# Substitutions in an antibody Fv against a Clostridioides phage-related regulatory protein

The target was a phage-related regulatory protein from Clostridioides: MTEDSTYKNPESIHEIIIRKLNSESGKNFKADLSITKALIDKRLKEGYSLEDFYKVIEAKVRRWRYTDMEIYIEPTILFGYEFESYLNEESSLSACNYGDMCYEDMY

The starting Fv, with heavy (HC) and light (LC) chains each numbered sequentially: VH: EVKLVESGGDLVKPGGSLKLSCAASGFTFSSHTMSWVRQTPDKRLEWVATITGRSGIAYYPDSVKGRFTISRDNAKNTLYLQIDSLKSEDTAIYFCARGSGNVALGYWGQGTSVTVSS VL: DIVMTQSPATLSVTPGDRVSLSCRASQTNPSGFHWYQQKSHESPRLLIKFASTLESGIPSRFSGSGSGSDFTLSINSVEPEDVGVYYCQNLFLDTLTFGGGTKLEIK

The predicted pose of the binder on its target:
């Protein structure tokens, strides 16, 4: 049995980004949703790169997976206009107590 | 503590211009997306502008595009809204707001009142 | 363009009642949906983010539900201090849209 019945052109940047998100999060988002494509395209037009998308995905999956925030690991939240804020989360979030089960800088 | 204080609201004539300010404190201003939301006399809330923290990318609804300009001075921790070609429908209380790490607006100022009247 | 329709426009209740406020978006919106309360002479206050996540400091009698285009704010036992106007807010393609509001009154 084969899971791949077709060979086609190289993946679109949308497919590449969503495959990364699905791989990191364990979810199954669709790359062909019009809102998802539109958000990715807006961030690309603003000058962000594929590597920037990877940074946001990796950072937010690391912080939110296995917490009560896990449901917010999804394209419309990650790739909205807070994208820059997520990309530049180099400082710790002040809402996290360092003695608790916080996944931020305590990982 | 996060604090946002708006100023610059006034009584102005149609066709005029006005610049609103929002003084921010209690957080790293340059790291946060900031928004302006207005409340018209019928109590309806309308988003009018958003600006990203460091890149300064601005977003507007079509209803105000071309007349409203959002800007920020990160060295002064101040957000601005320039309103040109004022119309009577711009009469509102203008709130400065900051997200809670997303587009949900968790922090609001007390607002500044703009009245456009002949 | 997203149209946000809130119903009812006004809701008159007795303290202790369980109430529900409805908000419908004209398009499916995966997760950019929030609820605000505004008491007389105050600024709006965030109650619920992402349709169902209660903001810190908000009483547990408030809850939110729904997905796609239909969302509900519930108060399981209304208190006199809950008088005010309630707004839903949606994000779609970097555009924020508020509902027209539901006024909650005590009989």
């Amino acid at each position: 049995m084969t899971e791949d019945s077709t060979y086609k052109n190289p993946e679109s940047i949308h497919e590449i980004i969503i495959r990364k998100l699905n791989s990191e999060s364990g979810k199954n988002f669709k790359a062909d949703l019009s809102i998802t494509k539109a958000l990715i395209d807006k961030r690309l037009k603003e000058g962000y790169s594929l590597e920037d998308f990877y940074k946001v995905i990796e950072a937010k999956v690391r912080r939110w997976r296995y917490t009560d925030m896990e449901i917010y690991i999804e394209p419309t939240i990650l790739f909205g206009y807070e994208f820059e804020s997520y990309l530049n989360e180099e400082s710790s979030l002040s809402a996290c107590n360092y003695g608790d089960m916080c996944y931020e800088d305590m990982y | 503590e996060v604090k946002l204080v708006e100023s610059g609201g006034d009584l102005v004539k149609p066709g005029g211009s006005l610049k609103l300010s929002c003084a921010a404190s209690g957080f790293t201003f340059s790291s946060h997306t900031m928004s302006w939301v207005r409340q018209t006399p019928d109590k309806r809330l309308e988003w009018v502008a958003t600006i990203t923290g460091r890149s300064g990318i601005a977003y507007y609804p079509d209803s105000v595009k071309g007349r409203f300009t959002i800007s920020r001075d990160n060295a002064k921790n101040t957000l601005y809204l320039q309103i040109d070609s004022l119309k009577s429908e711009d009469t509102a209380i203008y709130f400065c707001a900051r997200g809670s790490g997303n587009v949900a607006l968790g922090y609001w100022g007390q607002g500044t009142s703009v009245t456009v009247s002949s | 363009d997203i149209v946000m329709t809130q119903s009812p426009a006004t809701l008159s209740v007795t303290p202790g009642d369980r109430v529900s406020l409805s908000c419908r978006a004209s398009q499916t919106n995966p997760s950019g949906f929030h609820w605000y309360q505004q008491k007389s002479h105050e600024s709006p206050r965030l109650l619920i983010k992402f349709a169902s996540t209660l903001e810190s400091g908000i009483p547990s009698r408030f809850s939110g539900s729904g997905s796609g285009s239909d969302f509900t704010l519930s108060i399981n036992s209304v208190e006199p201090e809950d008088v005010g106007v309630y707004y839903c807010q949606n994000l779609f393609l970097d555009t924020l849209t508020f509902g027209g509001g539901t006024k909650l009154e005590i009989k």

Every structure and binding outcome here came from computational prediction, not measurement.

## HC G101E and LC L96I

With HC G101E and LC L96I, the Fv was predicted to bind far more loosely than the starting design. Originally, the backbone of HC G101 in CDR-H3 hydrogen-bonded to target Y86, and LC L96 in CDR-L3 rested against target Y81. The variant could not be placed reliably, so its contacts offered no explanation. The starting design remained the baseline.

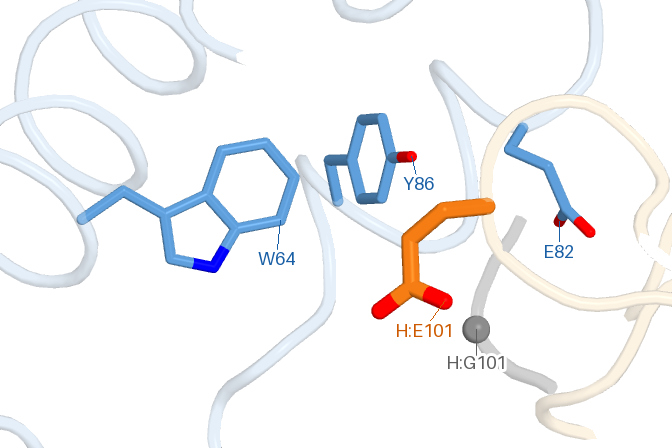
HC G101E overlaid on the earlier pose near target W64, E82 and Y86, with the old side chain gray, the new one orange and target residues blue. Here and below, any dashes link polar atoms that lie close in one sampled model; the text goes by what most predictions agree on, which may be fewer bonds.

## LC F50I

When LC F50I was applied, predicted binding strengthened. Both side chains at this CDR-L2 position lay against target Y72 and I77, so the contacts did not explain the gain, though the smaller, branched isoleucine may have fitted this hydrophobic patch more comfortably. This design became the baseline.

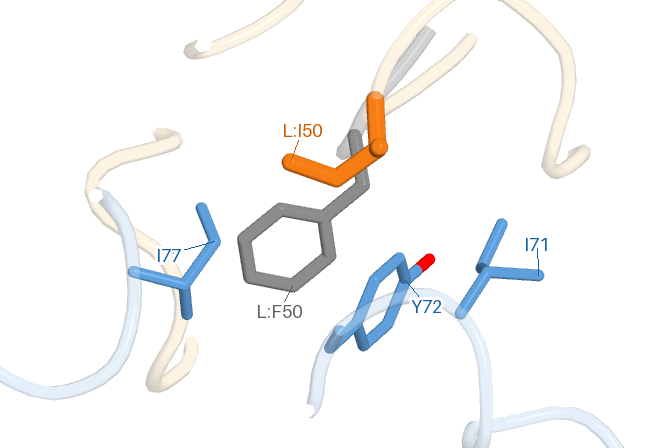
LC F50I beside target I71, Y72 and I77.

## HC G56Y and LC T53K

The variant carrying HC G56Y and LC T53K showed improved binding in the model. In CDR-L2, LC K53 gave up the threonine's hydrogen bond to target Y72, still leaned on that ring, and formed a salt bridge with target D68. Lysine suits such a site, pairing a long nonpolar stem with a positive tip. HC position 56 in CDR-H2 made no consistent contact before or after, although its contribution could not be excluded. Both substitutions were carried forward.

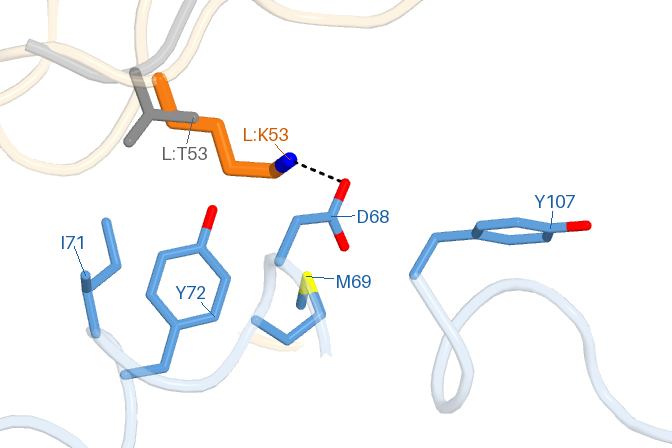
LC T53K among target D68, M69, I71, Y72 and Y107.

## HC Y59F

With HC Y59F, the Fv was expected to hold the target far more loosely than the baseline did. In CDR-H2, HC Y59 had hydrogen-bonded to target R43 and E46 while packing against E46 and Y81. Phenylalanine, lacking the hydroxyl, kept only the Y81 contact, which suggested that this charged patch needed a polar partner. The substitution was dropped.

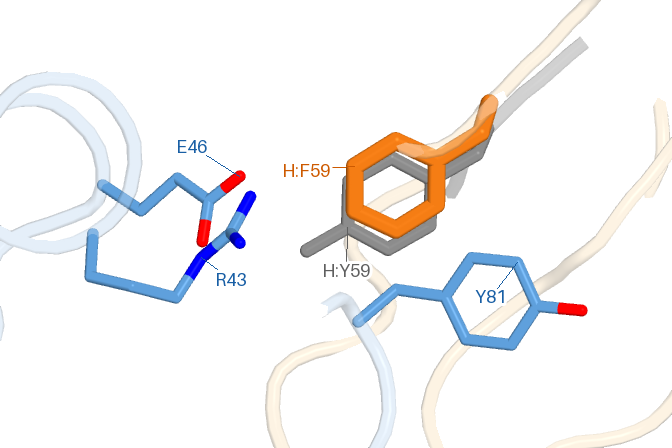
HC Y59F facing target R43, E46 and Y81.

## HC G101E and LC L96I on the updated baseline

When HC G101E and LC L96I were applied to the updated baseline, modelled binding weakened sharply. HC E101 lost the backbone hydrogen bond to target Y86 and only grazed W64 and Y86. LC I96 still met target Y81, but LC I50 lost its contact with target I77. The glutamate seemed the likelier cause, although the pair could not establish that. Neither was kept.

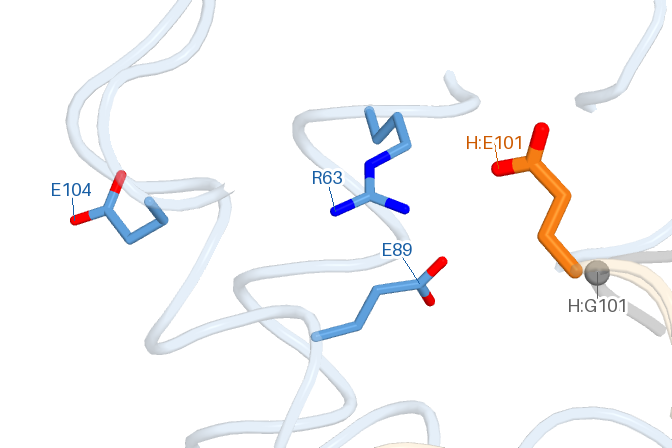
HC G101E with target R63, E89 and E104.

## HC H32F, S55N and Y59R

The HC H32F, S55N and Y59R variant showed improved predicted binding. HC R59 exchanged the tyrosine's hydrogen bonds and packing for a salt bridge with target E46, despite lying near the positive R43. In CDR-H2, HC N55 kept a backbone hydrogen bond to target E84 and replaced the serine's side-chain bond with packing. HC F32 in CDR-H1 only brushed target S85 and D105.

Elsewhere, HC S35 gained a hydrogen bond to target Y81 and HC V103 settled against target I77, while the losses included the salt bridge from LC K53 to target D68. No single substitution could be credited from this design, and all three entered the baseline.

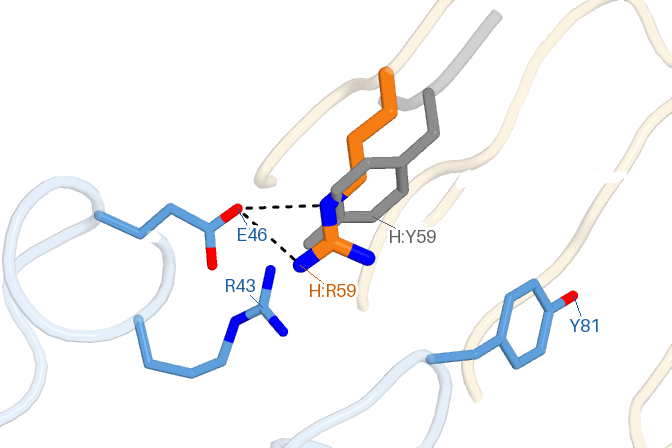
HC Y59R beside target R43, E46 and Y81.

## HC N55S and LC I50F

With the reversions HC N55S and LC I50F, the Fv was predicted to bind more loosely. HC S55 recovered its side-chain hydrogen bond to target E84, and LC F50 reached target I77 as well as Y72. However, HC N102 and V103 lost their packing against those same two residues. The larger ring may have crowded out CDR-H3, consistent with the earlier preference for isoleucine, but the serine's share was unknown. The baseline stood.

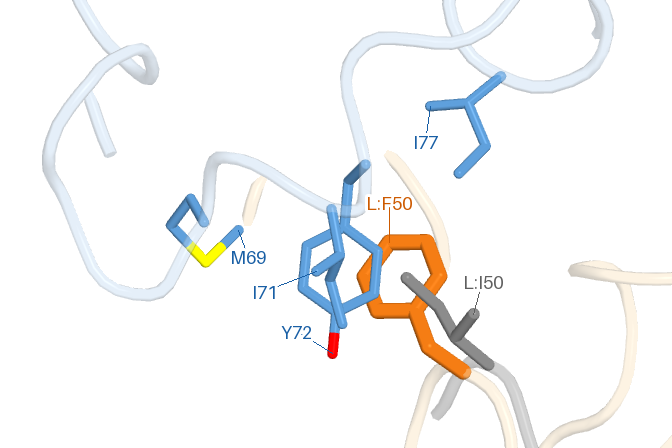
LC I50F near target M69, I71, Y72 and I77.

## HC R59Y

When HC R59Y was applied alone, computed binding weakened. Tyrosine restored its hydrogen bonds to target R43 and E46 and its packing, but the salt bridge with E46 disappeared, as did the bond from HC S35 to target Y81. Arginine had now outperformed tyrosine, and tyrosine phenylalanine, suggesting that target E46 preferred a positive partner, then a neutral hydrogen-bond donor. HC R59 stayed.

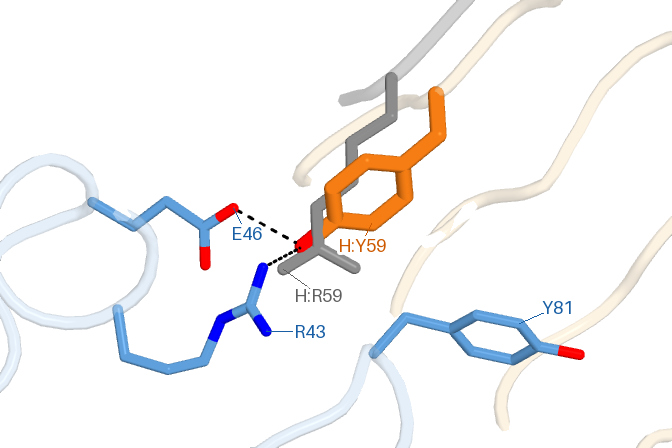
HC R59Y with target R43, E46 and Y81.

## HC G101E

The HC G101E variant showed greatly reduced binding in the prediction. In this baseline, the glycine only skimmed target W64, E82 and Y86. Glutamate added packing against target M69 and a backbone hydrogen bond to Y86, yet HC V103 came away from target I77 and LC K53 from target I71. The substitution was thus harmful even without LC L96I, perhaps because the loop needed glycine's small size or backbone freedom. Glycine was retained.

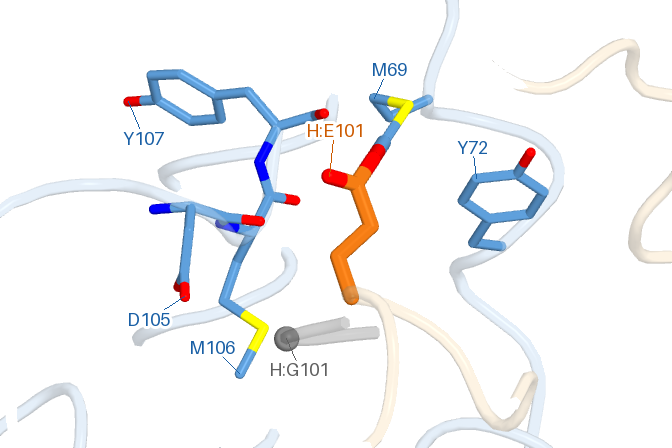
HC G101E among target M69, Y72, D105, M106 and Y107.

## HC T33V, N55S and R59Y

With HC T33V, N55S and R59Y, the modelled Fv bound far more loosely. In CDR-H1, HC T33 had made backbone and side-chain hydrogen bonds to target S85. Valine, similar in shape but nonpolar, made neither and simply lay against target Y81 and E82. HC S55 hydrogen-bonded to target Y48 and E84, while HC Y59 again forfeited the salt bridge to target E46. The loss exceeded that from HC R59Y alone, implicating at least one of the other substitutions. None was kept.

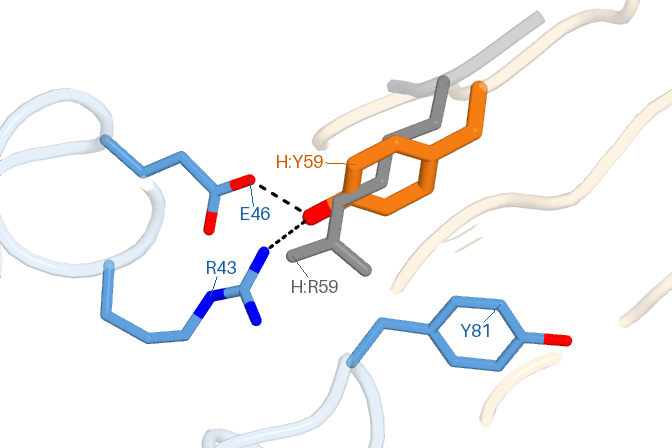
HC R59Y near target R43, E46 and Y81.

## HC S31T, G99N and V103I

When HC S31T, G99N and V103I were applied, predicted binding fell steeply. HC S31 in CDR-H1 and HC G99 in CDR-H3 had made only glancing contacts, whereas HC V103 had packed against target I77. Each substitution added bulk, so crowding was plausible, but no dependable complex emerged to locate the problem. The baseline was unchanged.

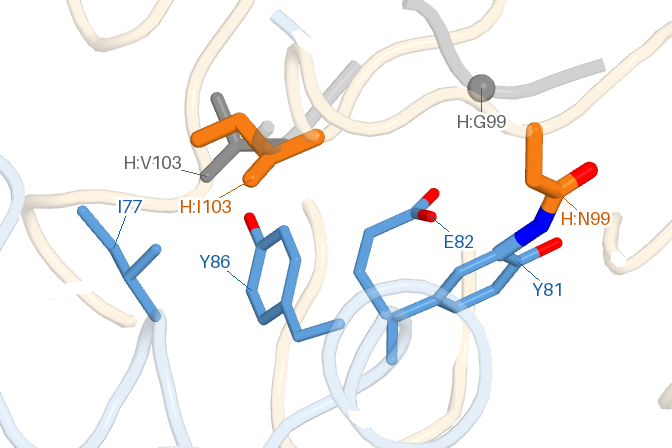
HC V103I and G99N with target I77, Y81, E82 and Y86.

## HC S100E and G101E

The HC S100E and G101E variant showed much weaker computed binding. HC E100, like the serine before it, hardly reached target E82. HC E101 formed a salt bridge with target K60 and a backbone hydrogen bond to Y86, but sat near the negative E89, and HC V103 moved from target I77 to Y81. Repulsion may have contributed, although losing the glycine better explained why every design with HC E101 had suffered. Both substitutions were discarded.

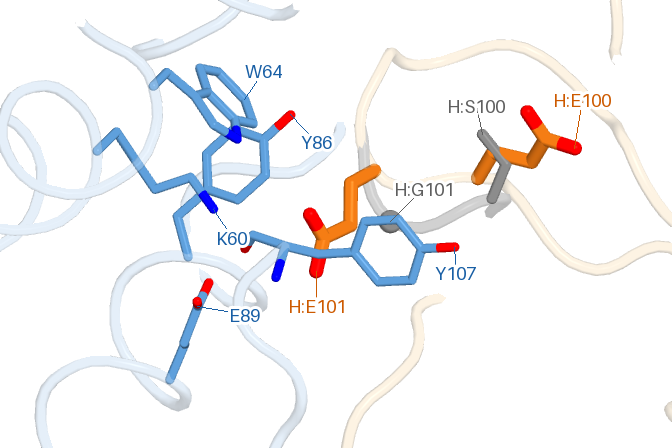
HC G101E and S100E among target K60, W64, Y86, E89 and Y107.

## HC R54K, HC L105M and LC S31I

With HC R54K, HC L105M and LC S31I, binding was expected to be far looser. In CDR-H2, HC K54 preserved the contacts with target E84 and N88 but lost arginine's hydrogen bond to S91. In CDR-L1, LC I31 lost serine's hydrogen bond to target E74 and packed against T76 instead of I77. HC position 105 in CDR-H3 stayed marginal to target Y81. Either missing hydrogen bond could have mattered, and the design was set aside.

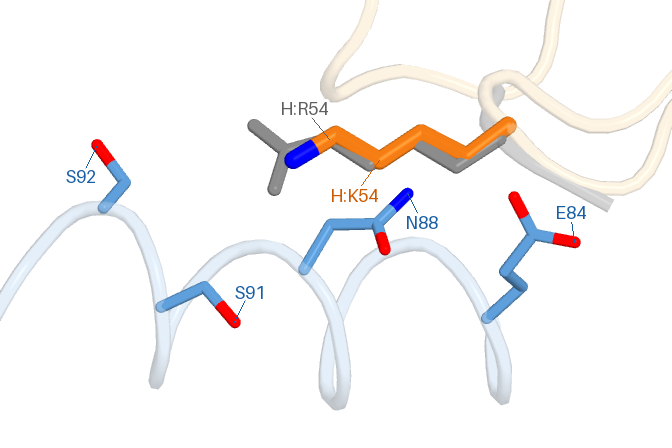
HC R54K beside target E84, N88, S91 and S92.

## HC S100E and A104I

When HC S100E and A104I were applied, modelled binding weakened greatly. These CDR-H3 positions had made little or no contact, and both now engaged target Y72, the glutamate by hydrogen bonding and the isoleucine by packing. However, the Fv shifted on the target, and HC T33 lost its hold on target Y81 and S85. The new contacts apparently came at the expense of more valuable ones, and the baseline was kept.

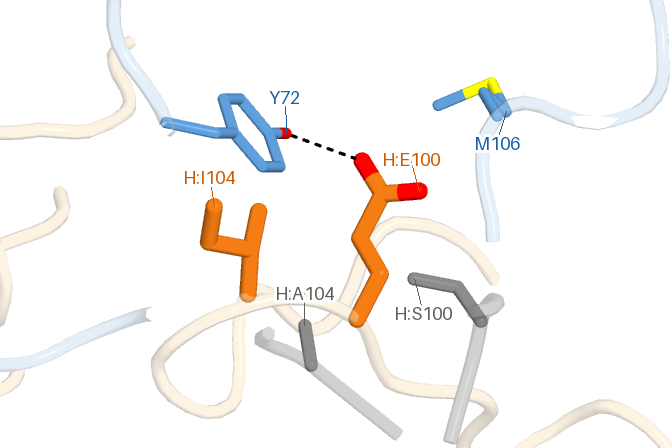
HC S100E and A104I near target Y72 and M106.

## HC F27N

The HC F27N variant showed essentially unchanged predicted binding. HC F27 in CDR-H1 had no lasting contact with the target, and asparagine only grazed target D100, consistent with a peripheral position. The substitution was not carried forward.

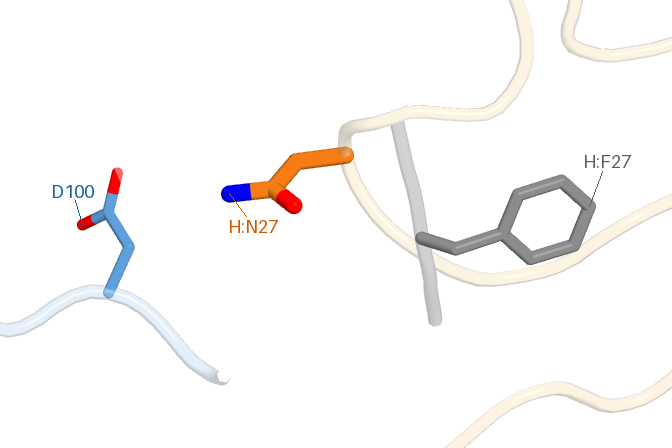
HC F27N near target D100, with the earlier binder overlaid on the new pose.

## HC T33V and LC I50F

With HC T33V and LC I50F, the Fv was predicted to bind far more loosely. HC V33 stayed against target Y81 but lost both hydrogen bonds to S85. LC F50 again covered target Y72 and I77 as HC N102 and V103 lost those contacts, and LC S31 lost its bond to target E74. Both designs containing HC V33 had fared very poorly, pointing to the threonine's hydroxyl, though that substitution was never tested alone. The baseline remained.

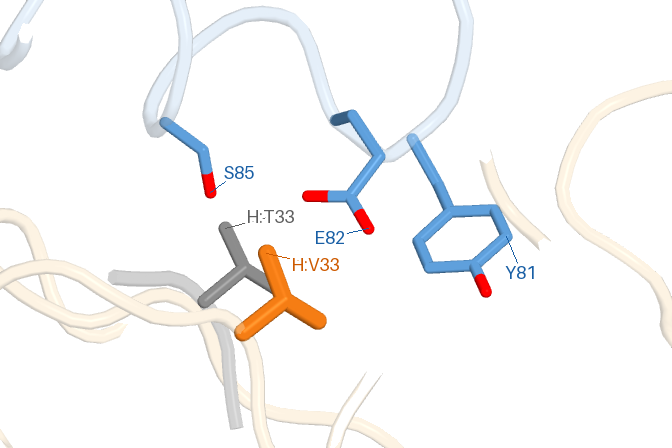
HC T33V with target Y81, E82 and S85.

## HC T33Y and Y56H

When HC T33Y and Y56H were applied, computed binding weakened severely. HC T33 had engaged target Y81 and S85 closely, whereas HC Y56 had only brushed target E84. A bulky ring may not have fitted the threonine's site, but without a reliable structure this remained a guess. Neither substitution was adopted.

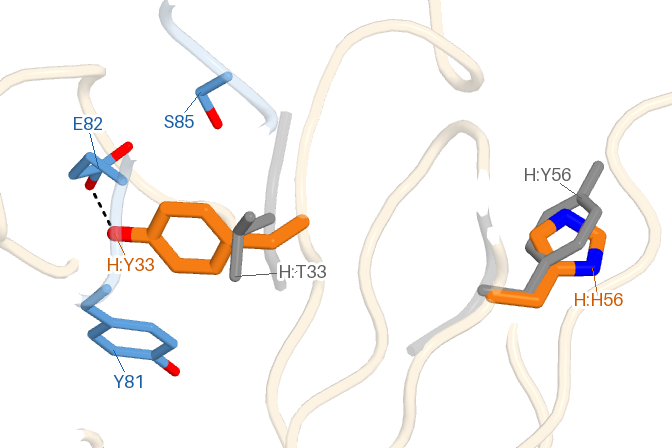
HC T33Y and Y56H with target Y81, E82 and S85.

## The resulting design

The best design carried HC H32F, S55N, G56Y and Y59R with LC F50I and T53K. Its interface was modelled with confidence, and it was predicted to bind far better than the starting Fv.

Its sequence: VH: EVKLVESGGDLVKPGGSLKLSCAASGFTFSSFTMSWVRQTPDKRLEWVATITGRNYIARYPDSVKGRFTISRDNAKNTLYLQIDSLKSEDTAIYFCARGSGNVALGYWGQGTSVTVSS VL: DIVMTQSPATLSVTPGDRVSLSCRASQTNPSGFHWYQQKSHESPRLLIKIASKLESGIPSRFSGSGSGSDFTLSINSVEPEDVGVYYCQNLFLDTLTFGGGTKLEIK

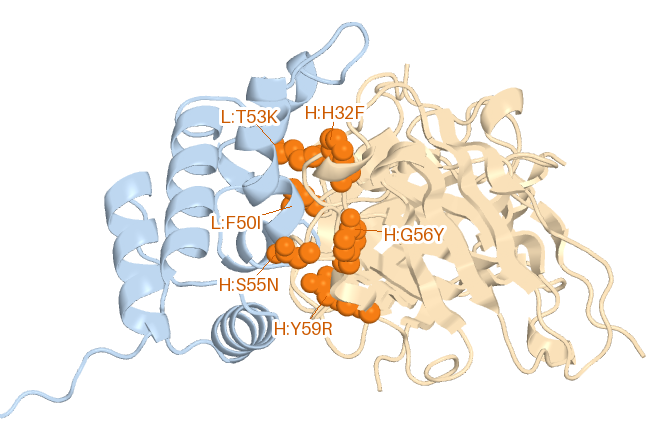
The whole final complex, with the target pale blue, the binder pale orange and side chains that differ from the start as orange spheres.

## What this target wanted from a binder

The predictions favored close packing around target Y81, supplied by HC T33, HC T50, LC L91 and LC L96, with a hydrogen bond from HC S35. Polar contacts surrounded this core: HC residues 52 to 55 hydrogen-bonded to target E84, and LC D94 formed salt bridges with target K42 and R43.

The clearest preferences, each isolated by a single substitution, were for positive arginine at HC 59 opposite target E46, aliphatic isoleucine over phenylalanine at LC 50 against target Y72, and glycine over glutamate at HC 101. Combined substitutions suggested, less firmly, small hydroxyl-bearing side chains at HC 33 and LC 31, arginine at HC 54 and lysine at LC 53.

The predictions disfavored replacing hydrogen-bonding groups with nonpolar ones and adding bulk or negative charge to CDR-H3, even where doing so created new contacts.